# Mutating a helical minibinder against a WY-domain protein

The starting design was a 91-residue helical minibinder, set against a largely helical patch of an RXLR phytopathogen effector WY-domain-containing protein from Alphaproteobacteria.

Target sequence: MSRARLLTLAARYVWWNPPEKVLSDQLDKLTVNVMEMGTWEDAGALLAEIGRDRFLAVLKAPPAGAISSKSLAFWHYRLGLPGDPPKASKRVFQ

Starting binder sequence: SRLLREIIRRLIEAEERLEEVRGKPGFEKAQEKFRKAASIFDEIINSELFDLFDEEAEEGEEEEREELRRMVEEIFEALEEANELIDELAQ

Predicted structure:
Amino acid sequence: MSRARLLTLAARYVWWNPPEKVLSDQLDKLTVNVMEMGTWEDAGALLAEIGRDRFLAVLKAPPAGAISSKSLAFWHYRLGLPGDPPKASKRVFQ
Amino acid sequence: SRLLREIIRRLIEAEERLEEVRGKPGFEKAQEKFRKAASIFDEIINSELFDLFDEEAEEGEEEEREELRRMVEEIFEALEEANELIDELAQ
């Protein structure tokens, strides 16, 4: 059951690779794409299946160009983190 | 933004309450109302209206802000309907 759901998300959000390979090798990519582009329901399903840790890792070190500051703020709130979300003002050029 | 945080909080709370009544007669109708609210919110997030939660983007966008207000009201109405059905199921 849960694996079939993960394969569906992999096919939807990292559609250019085989879903089984996405789950084995690209779970970080799946997570970032779902955080940036996922519906409420799809994101909730991924969160339930893999837990909070990968989502929190994305907030802690957002991959450049992969996720917008608006999505980071959204996920700050959705994960129940305290305070105001950080703006995507991280200067990675230095 | 306070509004974005509040919408998300209410969606999370309703979703958790909905899960507590899964399997009871009438669950599907409550789920339908919740999914309507989540779908409207997804529509906001996938549009330029998402930018309006940033208070620094306020000048001269009154039509867009009015549309956002209308959609947020629809979200809250759908959640109220879901919560009423959940309340009945929880008794």
């Amino acid at each position: 059951m849960s694996r079939a759901r993960l394969l569906t998300l992999a096919a939807r959000y990292v559609w250019w690779n085989p879903p089984e390979k996405v789950l084995s090798d690209q779970l970080d990519k799946l997570t970032v794409n779902v955080m940036e582009m996922g519906t409420w329901e799809d994101a909730g399903a991924l969160l339930a299946e893999i837990g909070r840790d990968r989502f929190l890792a994305v907030l802690k070190a957002p991959p450049a160009g992969a996720i917008s500051s608006k999505s980071l703020a959204f996920w700050h709130y959705r994960l129940g983190l305290p305070g105001d979300p950080p703006k995507a003002s991280k200067r990675v050029f230095q | 933004s306070r509004l974005l945080r509040e919408i998300i909080r209410r969606l999370i709370e309703a979703e958790e309450r909905l899960e507590e009544v899964r399997g009871k007669p009438g669950f599907e109708k409550a789920q339908e109302k919740f999914r309507k609210a989540a779908s409207i919110f997804d529509e906001i997030i996938n549009s330029e209206l998402f930018d309006l939660f940033d208070e620094e983007a306020e000048e001269g966008e009154e039509e867009e802000r009015e549309e956002l207000r209308r959609m947020v009201e629809e979200i809250f109405e759908a959640l109220e309907e879901a919560n009423e059905l959940i309340d009945e199921l929880a008794q």

All structures and binding changes described here were computed, not observed.

The binder's first two helices gathered around target Trp40, with Ile8, Leu11, Ile12, Phe34, Ala38 and Phe41 lying against it and Glu15 and Asp42 supplying hydrogen bonds. Helix 1 also ran along target Phe74, Tyr77 and Arg78, while Phe50 and Asp51 of helix 3 met target Lys70. Each design was made from the best binder so far, the incumbent, and compared with it.

## 1. Ile8Val/Ile45Met

Binder Ile8 touched target Trp40, Phe74, Tyr77 and Arg78, while Ile45 in helix 2 had no lasting contact. Here the mutations raised predicted binding, and the design became the incumbent. Val8 gave up Trp40, and Met45 reached target Phe74 and made a backbone hydrogen bond to Lys70, although binder Asp51 lost its salt bridge. Either mutation could have produced the gain.

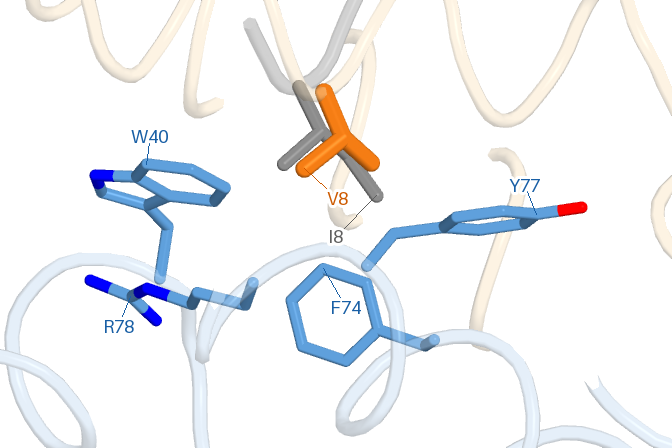
Ile8Val (old side chain gray, new orange) beside target Trp40, Phe74, Tyr77 and Arg78 (blue). Throughout, dashed lines are the polar contacts of just the one model drawn; the discussion ignores those that don't recur across predictions.

## 2. Val8Ile/Pro25Glu

Val8 lay against target Phe74, Tyr77 and Arg78; the loop residue Pro25 had no stable partner. The computed change in binding was a decrease. Ile8 regained target Trp40, but the binder shifted, perhaps because of the added bulk or the loss of a loop-stiffening proline.

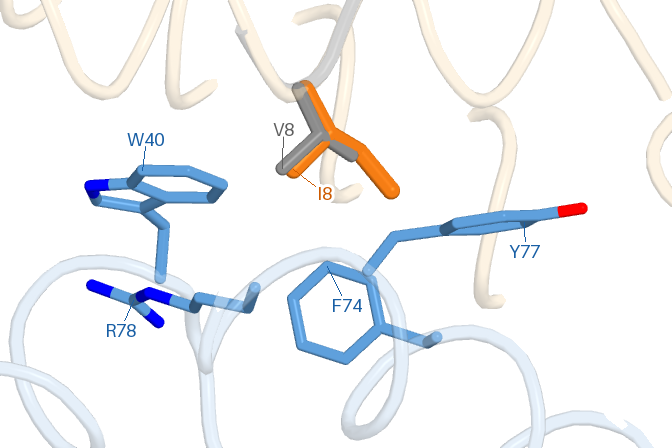
Val8Ile with target Trp40, Phe74, Tyr77 and Arg78.

## 3. Val8Lys/Leu11Val

This design replaced Val8, beside target Phe74, Tyr77 and Arg78, and Leu11, beside Trp40. It was predicted to be much the weaker binder. No reliable binding arrangement emerged. Burying a lysine near target Arg78 would plausibly be costly, though the shorter Val11 may have contributed.

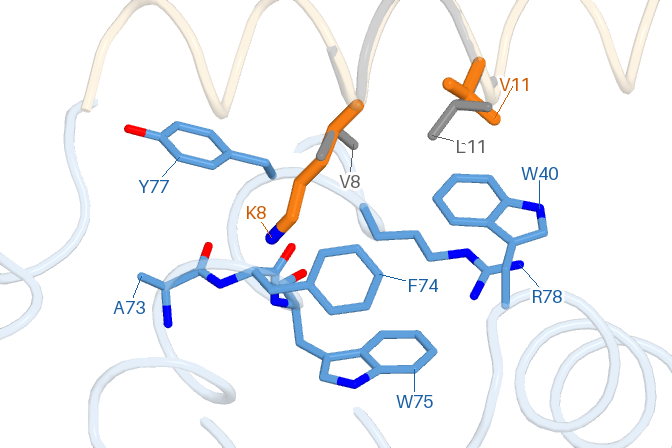
Val8Lys/Leu11Val laid onto the earlier design's pose, with target Trp40, Phe74, Tyr77 and Arg78.

## 4. Phe41Leu/Glu43Arg

In helix 2, Phe41 spanned target Trp40 and Phe74, whereas Glu43 made no regular contact. According to the prediction, the mutations left the binder about as good at holding the target, and they were not kept. Leu41 retained only Trp40, which binder Val8 now also touched, possibly offsetting the loss.

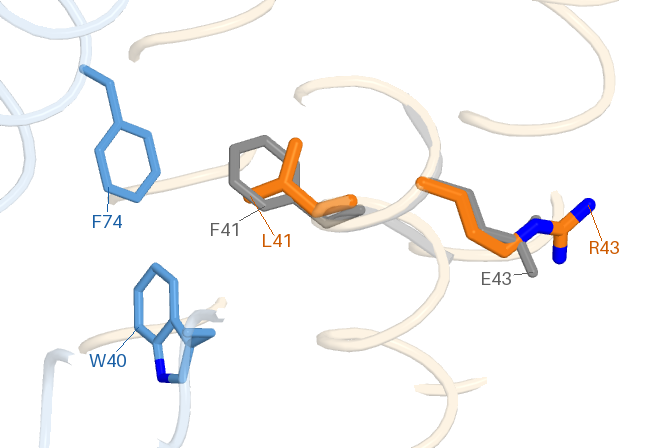
Phe41Leu/Glu43Arg with target Trp40 and Phe74.

## 5. Glu15Asp

Glu15 both hydrogen-bonded to target Trp40 and rested against it. Modelling indicated that shortening it would probably compromise binding. Asp15 kept the hydrogen bond but lost the packing, suggesting that glutamate's extra methylene helped cover the ring.

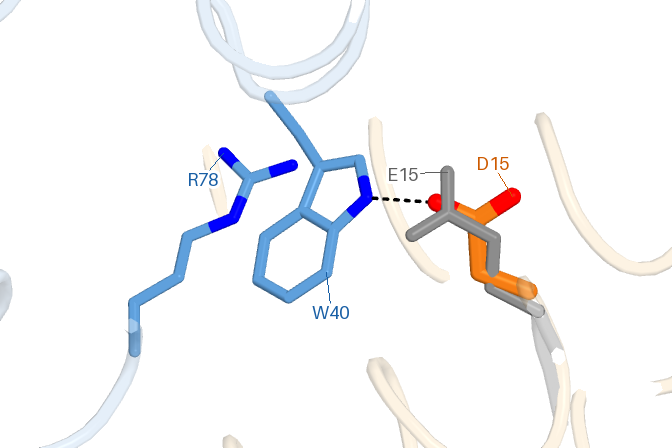
Glu15Asp with target Trp40 and Arg78.

## 6. Ser1Leu/Asp54Gly

The terminal Ser1 made a backbone hydrogen bond to target Tyr77, and Asp54, in a loop, had no persistent contact. The pair was a loss for predicted binding. Leu1 only grazed target Ala73, Tyr77 and Pro85. The missing hydrogen bond or a loop loosened by glycine could have been responsible.

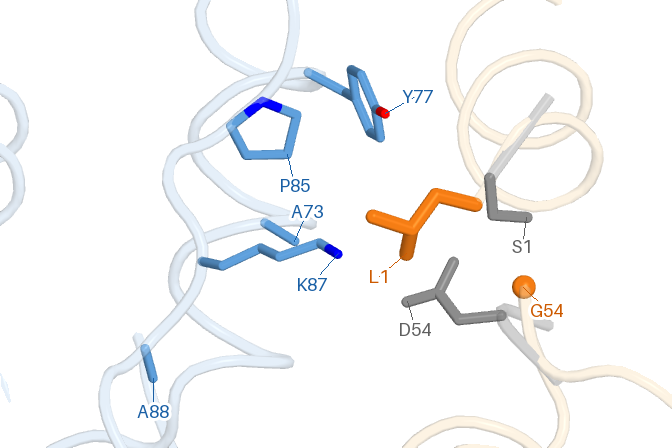
Ser1Leu/Asp54Gly with target Ala73, Tyr77, Pro85 and Lys87.

## 7. Leu4Met/Leu11Phe

On helix 1, Leu4 touched target Tyr77 and Leu11 touched Trp40. Here the mutations lowered modelled binding. Met4 added target Phe74 and Phe11 stayed on Trp40, so the contacts did not explain the decline.

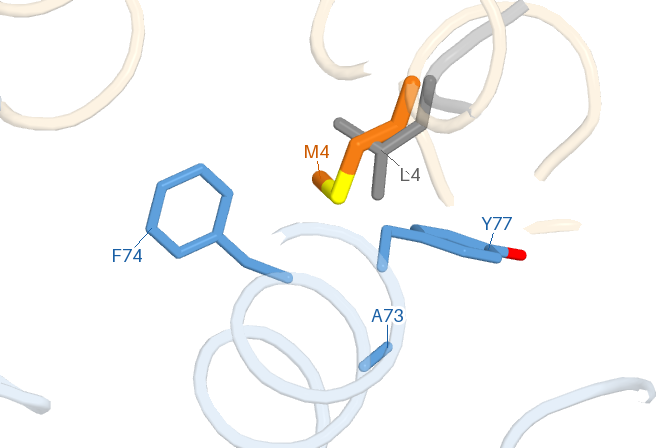
Leu4Met with target Ala73, Phe74 and Tyr77.

## 8. Leu11Phe/Phe50Trp

Leu11 rested on target Trp40, and Phe50 on Lys70. The predicted change in binding was an increase, and both mutations entered the incumbent. The new rings kept those partners. Binder Asp51 regained its salt bridge to Lys70, Phe53 joined it at that lysine, and Leu4 reached target Phe74. Meanwhile, binder Phe41 left Trp40, and Ser1 and Met45 lost their backbone hydrogen bonds. Closer enclosure of the lysine may have helped, but neither mutation was tested alone.

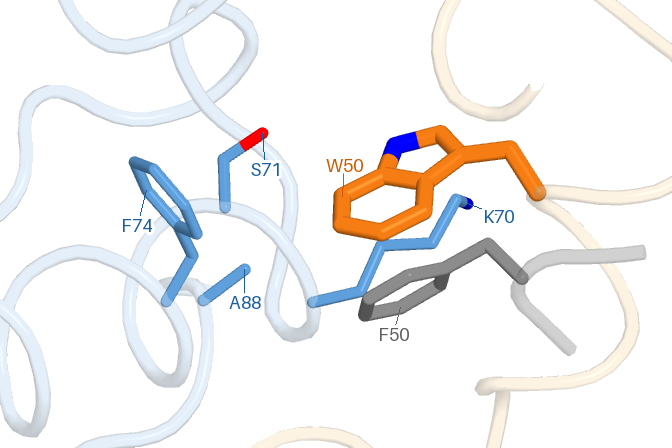
Phe50Trp with target Lys70, Ser71, Phe74 and Ala88.

## 9. Phe11Tyr/Glu55Gln

Phe11 lay on target Trp40, and the loop residue Glu55 formed a salt bridge with target Lys87. The variant was computed to be far weaker than the incumbent. It could not be placed with confidence; a hydroxyl in a nonpolar cluster and the loss of a charge were both plausible causes.

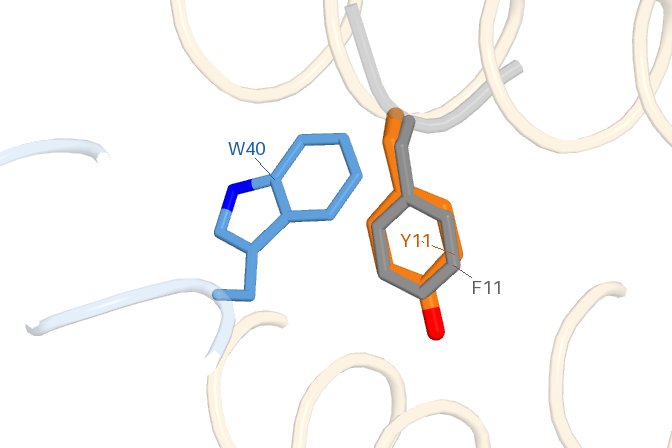
Phe11Tyr with target Trp40.

## 10. Val8Phe/Ile12Val

Val8 contacted target Phe74, Tyr77 and Arg78, while Ile12 bridged Trp40 and Arg78. According to the prediction, these mutations made the binder much worse at holding the target. Phe8 kept valine's partners, but the binder moved: Val12 and Glu15 both lost Trp40, and Glu15 paired with Arg78 instead. The large ring may have pushed helix 1 out of place.

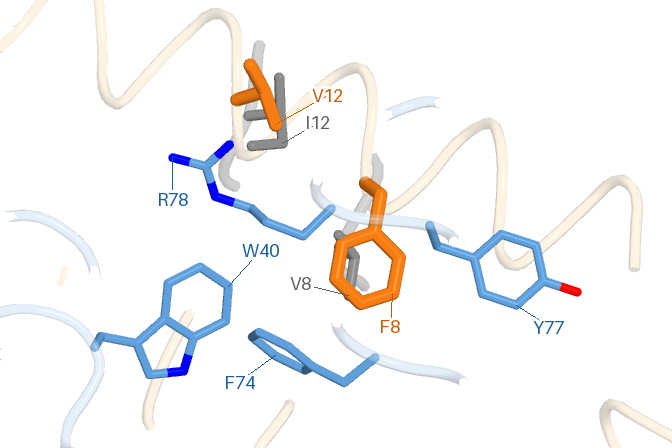
Val8Phe/Ile12Val with target Trp40, Phe74, Tyr77 and Arg78.

## 11. Phe34Leu/Met45Phe

Phe34 lay against target Trp40, whereas Met45 by now only brushed Gly38. With these mutations, binding was expected to be severely compromised. Leu34 lost contact, while Phe45 met target Ser71 and Phe74 and made a backbone hydrogen bond to Lys70. Those gains apparently could not offset the missing ring at position 34 and the contacts lost by binder Phe53 and Glu55.

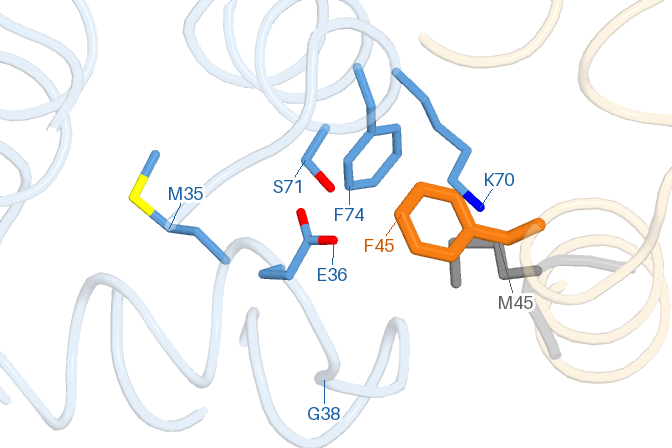
Met45Phe with target Gly38, Lys70, Ser71 and Phe74.

## 12. Val8Ile/Trp50Phe

Val8, against target Phe74, Tyr77 and Arg78, and Trp50, against Lys70, reverted to their starting identities. This was a large loss for predicted binding. Both positions kept their partners, but binder Leu4 left Phe74, Phe53 left Lys70, and Asp54 lost a salt bridge to that lysine. Despite gains elsewhere, the reversions seemed to seat neighbouring residues less well.

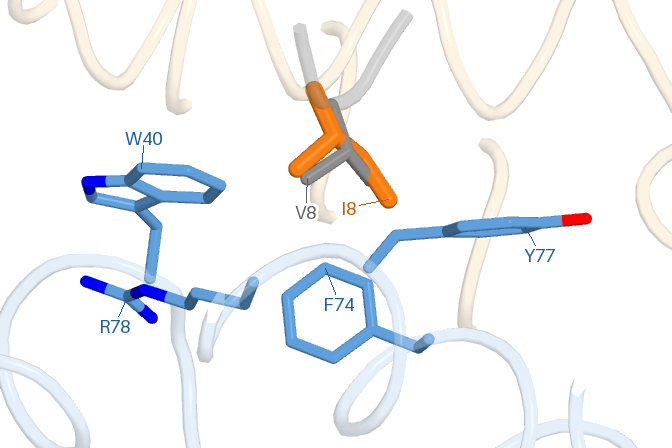
Val8Ile with target Trp40, Phe74, Tyr77 and Arg78.

## 13. Phe34Tyr

This mutation added a hydroxyl to Phe34, which flanked target Trp40. Here predicted binding fell sharply. Tyr34 hydrogen-bonded to Trp40, while binder Ile12 and Glu15 lost their hold on it. An indole has only one NH to donate, so tyrosine probably displaced glutamate as its partner.

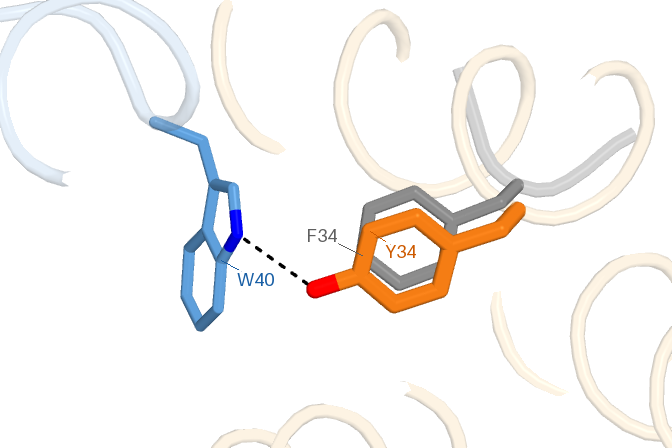
Phe34Tyr with target Trp40.

## 14. Val8Leu/Glu15Arg

Val8 sat among target Phe74, Tyr77 and Arg78, and Glu15 hydrogen-bonded to Trp40. The computed change in binding was a large decrease, with no dependable placement on the target. Arginine's side chain cannot accept that hydrogen bond and might have repelled target Arg78, while leucine may have crowded its site.

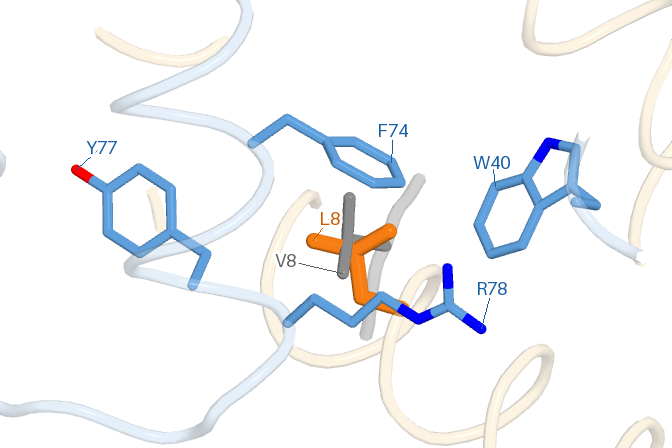
Val8Leu with target Trp40, Phe74, Tyr77 and Arg78.

## 15. Ser1His/Asp54Glu

Ser1 scarcely reached target Tyr77, and Asp54 formed a salt bridge with Lys70. The variant was predicted to be the weaker binder. His1 settled against target Ala73, Tyr77 and Pro85, but binder Asp51, Phe53 and Glu54 no longer engaged Lys70. Those losses likely outweighed the new terminal packing.

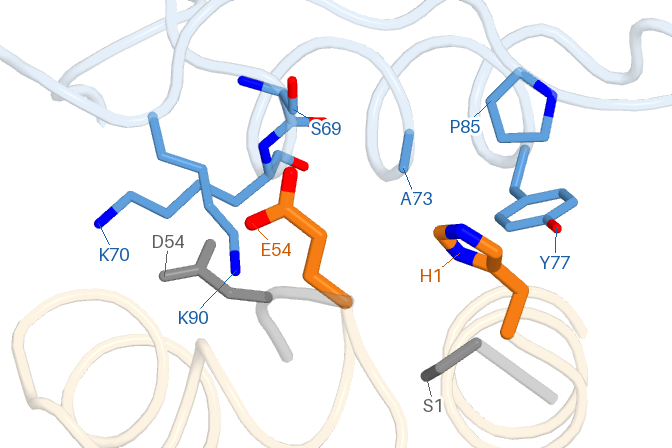
Ser1His/Asp54Glu with target Lys70, Ala73, Tyr77 and Pro85.

## 16. Ile12Thr

Ile12 touched target Trp40 and Arg78. According to the prediction, threonine made the binder better at holding the target, and this design became the incumbent. Thr12 kept the same partners, so the contacts left the gain unexplained. A smaller, partly polar side chain may have suited the boundary between an aromatic ring and a charged group.

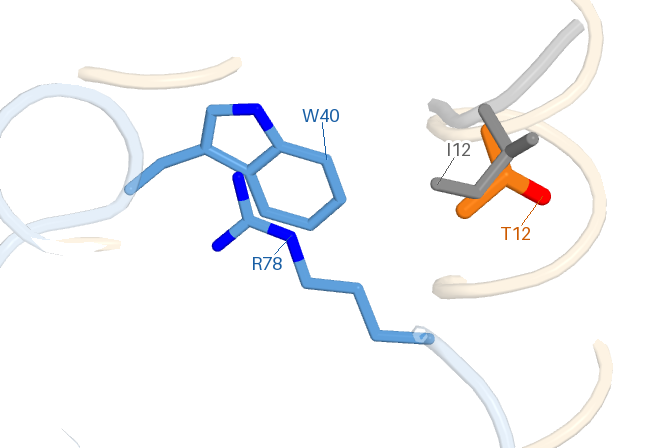
Ile12Thr with target Trp40 and Arg78.

## 17. Leu4Ile

Leu4 lay against target Phe74 and Tyr77. The computation suggested that isoleucine would probably impair binding. Ile4 additionally reached target Lys70 and Ala73. Binder Trp50 and Asp51 gained backbone hydrogen bonds to Lys70 as Phe53 and Asp54 released it, an exchange that may have been unfavourable.

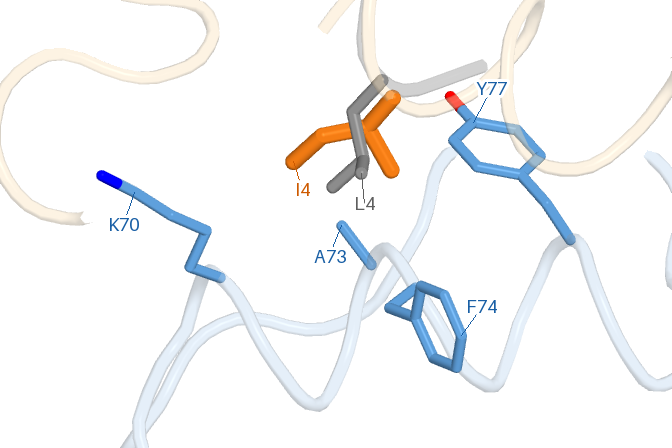
Leu4Ile with target Lys70, Ala73, Phe74 and Tyr77.

## 18. Met45Glu

Met45 made only glancing contact with target Gly38. Its replacement was a loss for modelled binding. Glu45 touched Gly38 just as lightly, so the contacts offered no explanation, although a charge at the interface may have been costly to desolvate.

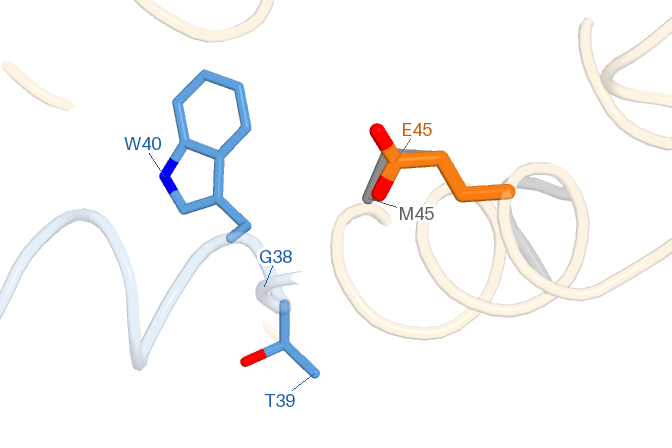
Met45Glu with target Gly38, Thr39 and Trp40.

## The final design and the target's preferences

Design 16 was the best overall. It carried Ile8Val/Leu11Phe/Ile12Thr/Ile45Met/Phe50Trp and was predicted to bind far better than the starting design, with a confidently modelled interface.

Final binder sequence: SRLLREIVRRFTEAEERLEEVRGKPGFEKAQEKFRKAASIFDEIMNSELWDLFDEEAEEGEEEEREELRRMVEEIFEALEEANELIDELAQ

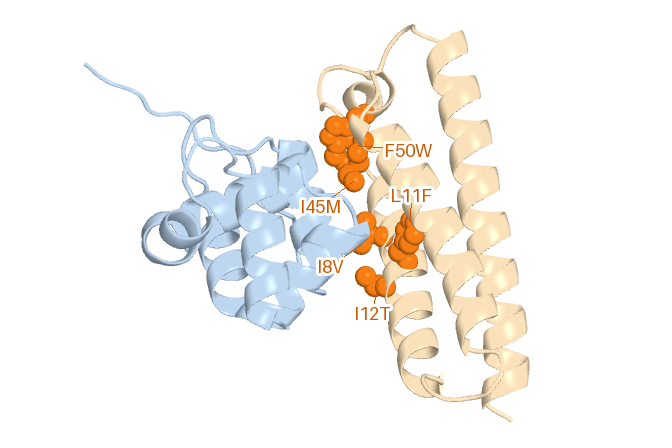
The final complex, with the target pale blue, the binder pale orange and side chains that differ from the start as orange spheres.

The predictions favoured a close enclosure of target Trp40 by binder Phe11, Phe34, the small Ala38 and Thr12, with Glu15 hydrogen-bonding to its ring and Asp42 to its backbone. Single mutations supported threonine over isoleucine at position 12, glutamate over aspartate at 15, and phenylalanine over tyrosine at 34.

Along target Phe74, Tyr77 and Arg78, they favoured leucine at binder position 4 and a compact valine at 8. Every design that enlarged Val8 fared worse, although each carried a second mutation. Position 41 appeared to tolerate leucine as well as phenylalanine.

Around target Lys70, the preferred arrangement combined the binder's aromatic Trp50 and Phe53 with the acidic Asp54. Binder Arg35 and Glu55 added salt bridges to target Glu41 and Lys87, respectively. The predictions argued against bulk at position 8, a hydroxyl on the ring at 34, an acid at 45, and new contacts gained at the expense of those around target Trp40 or Lys70.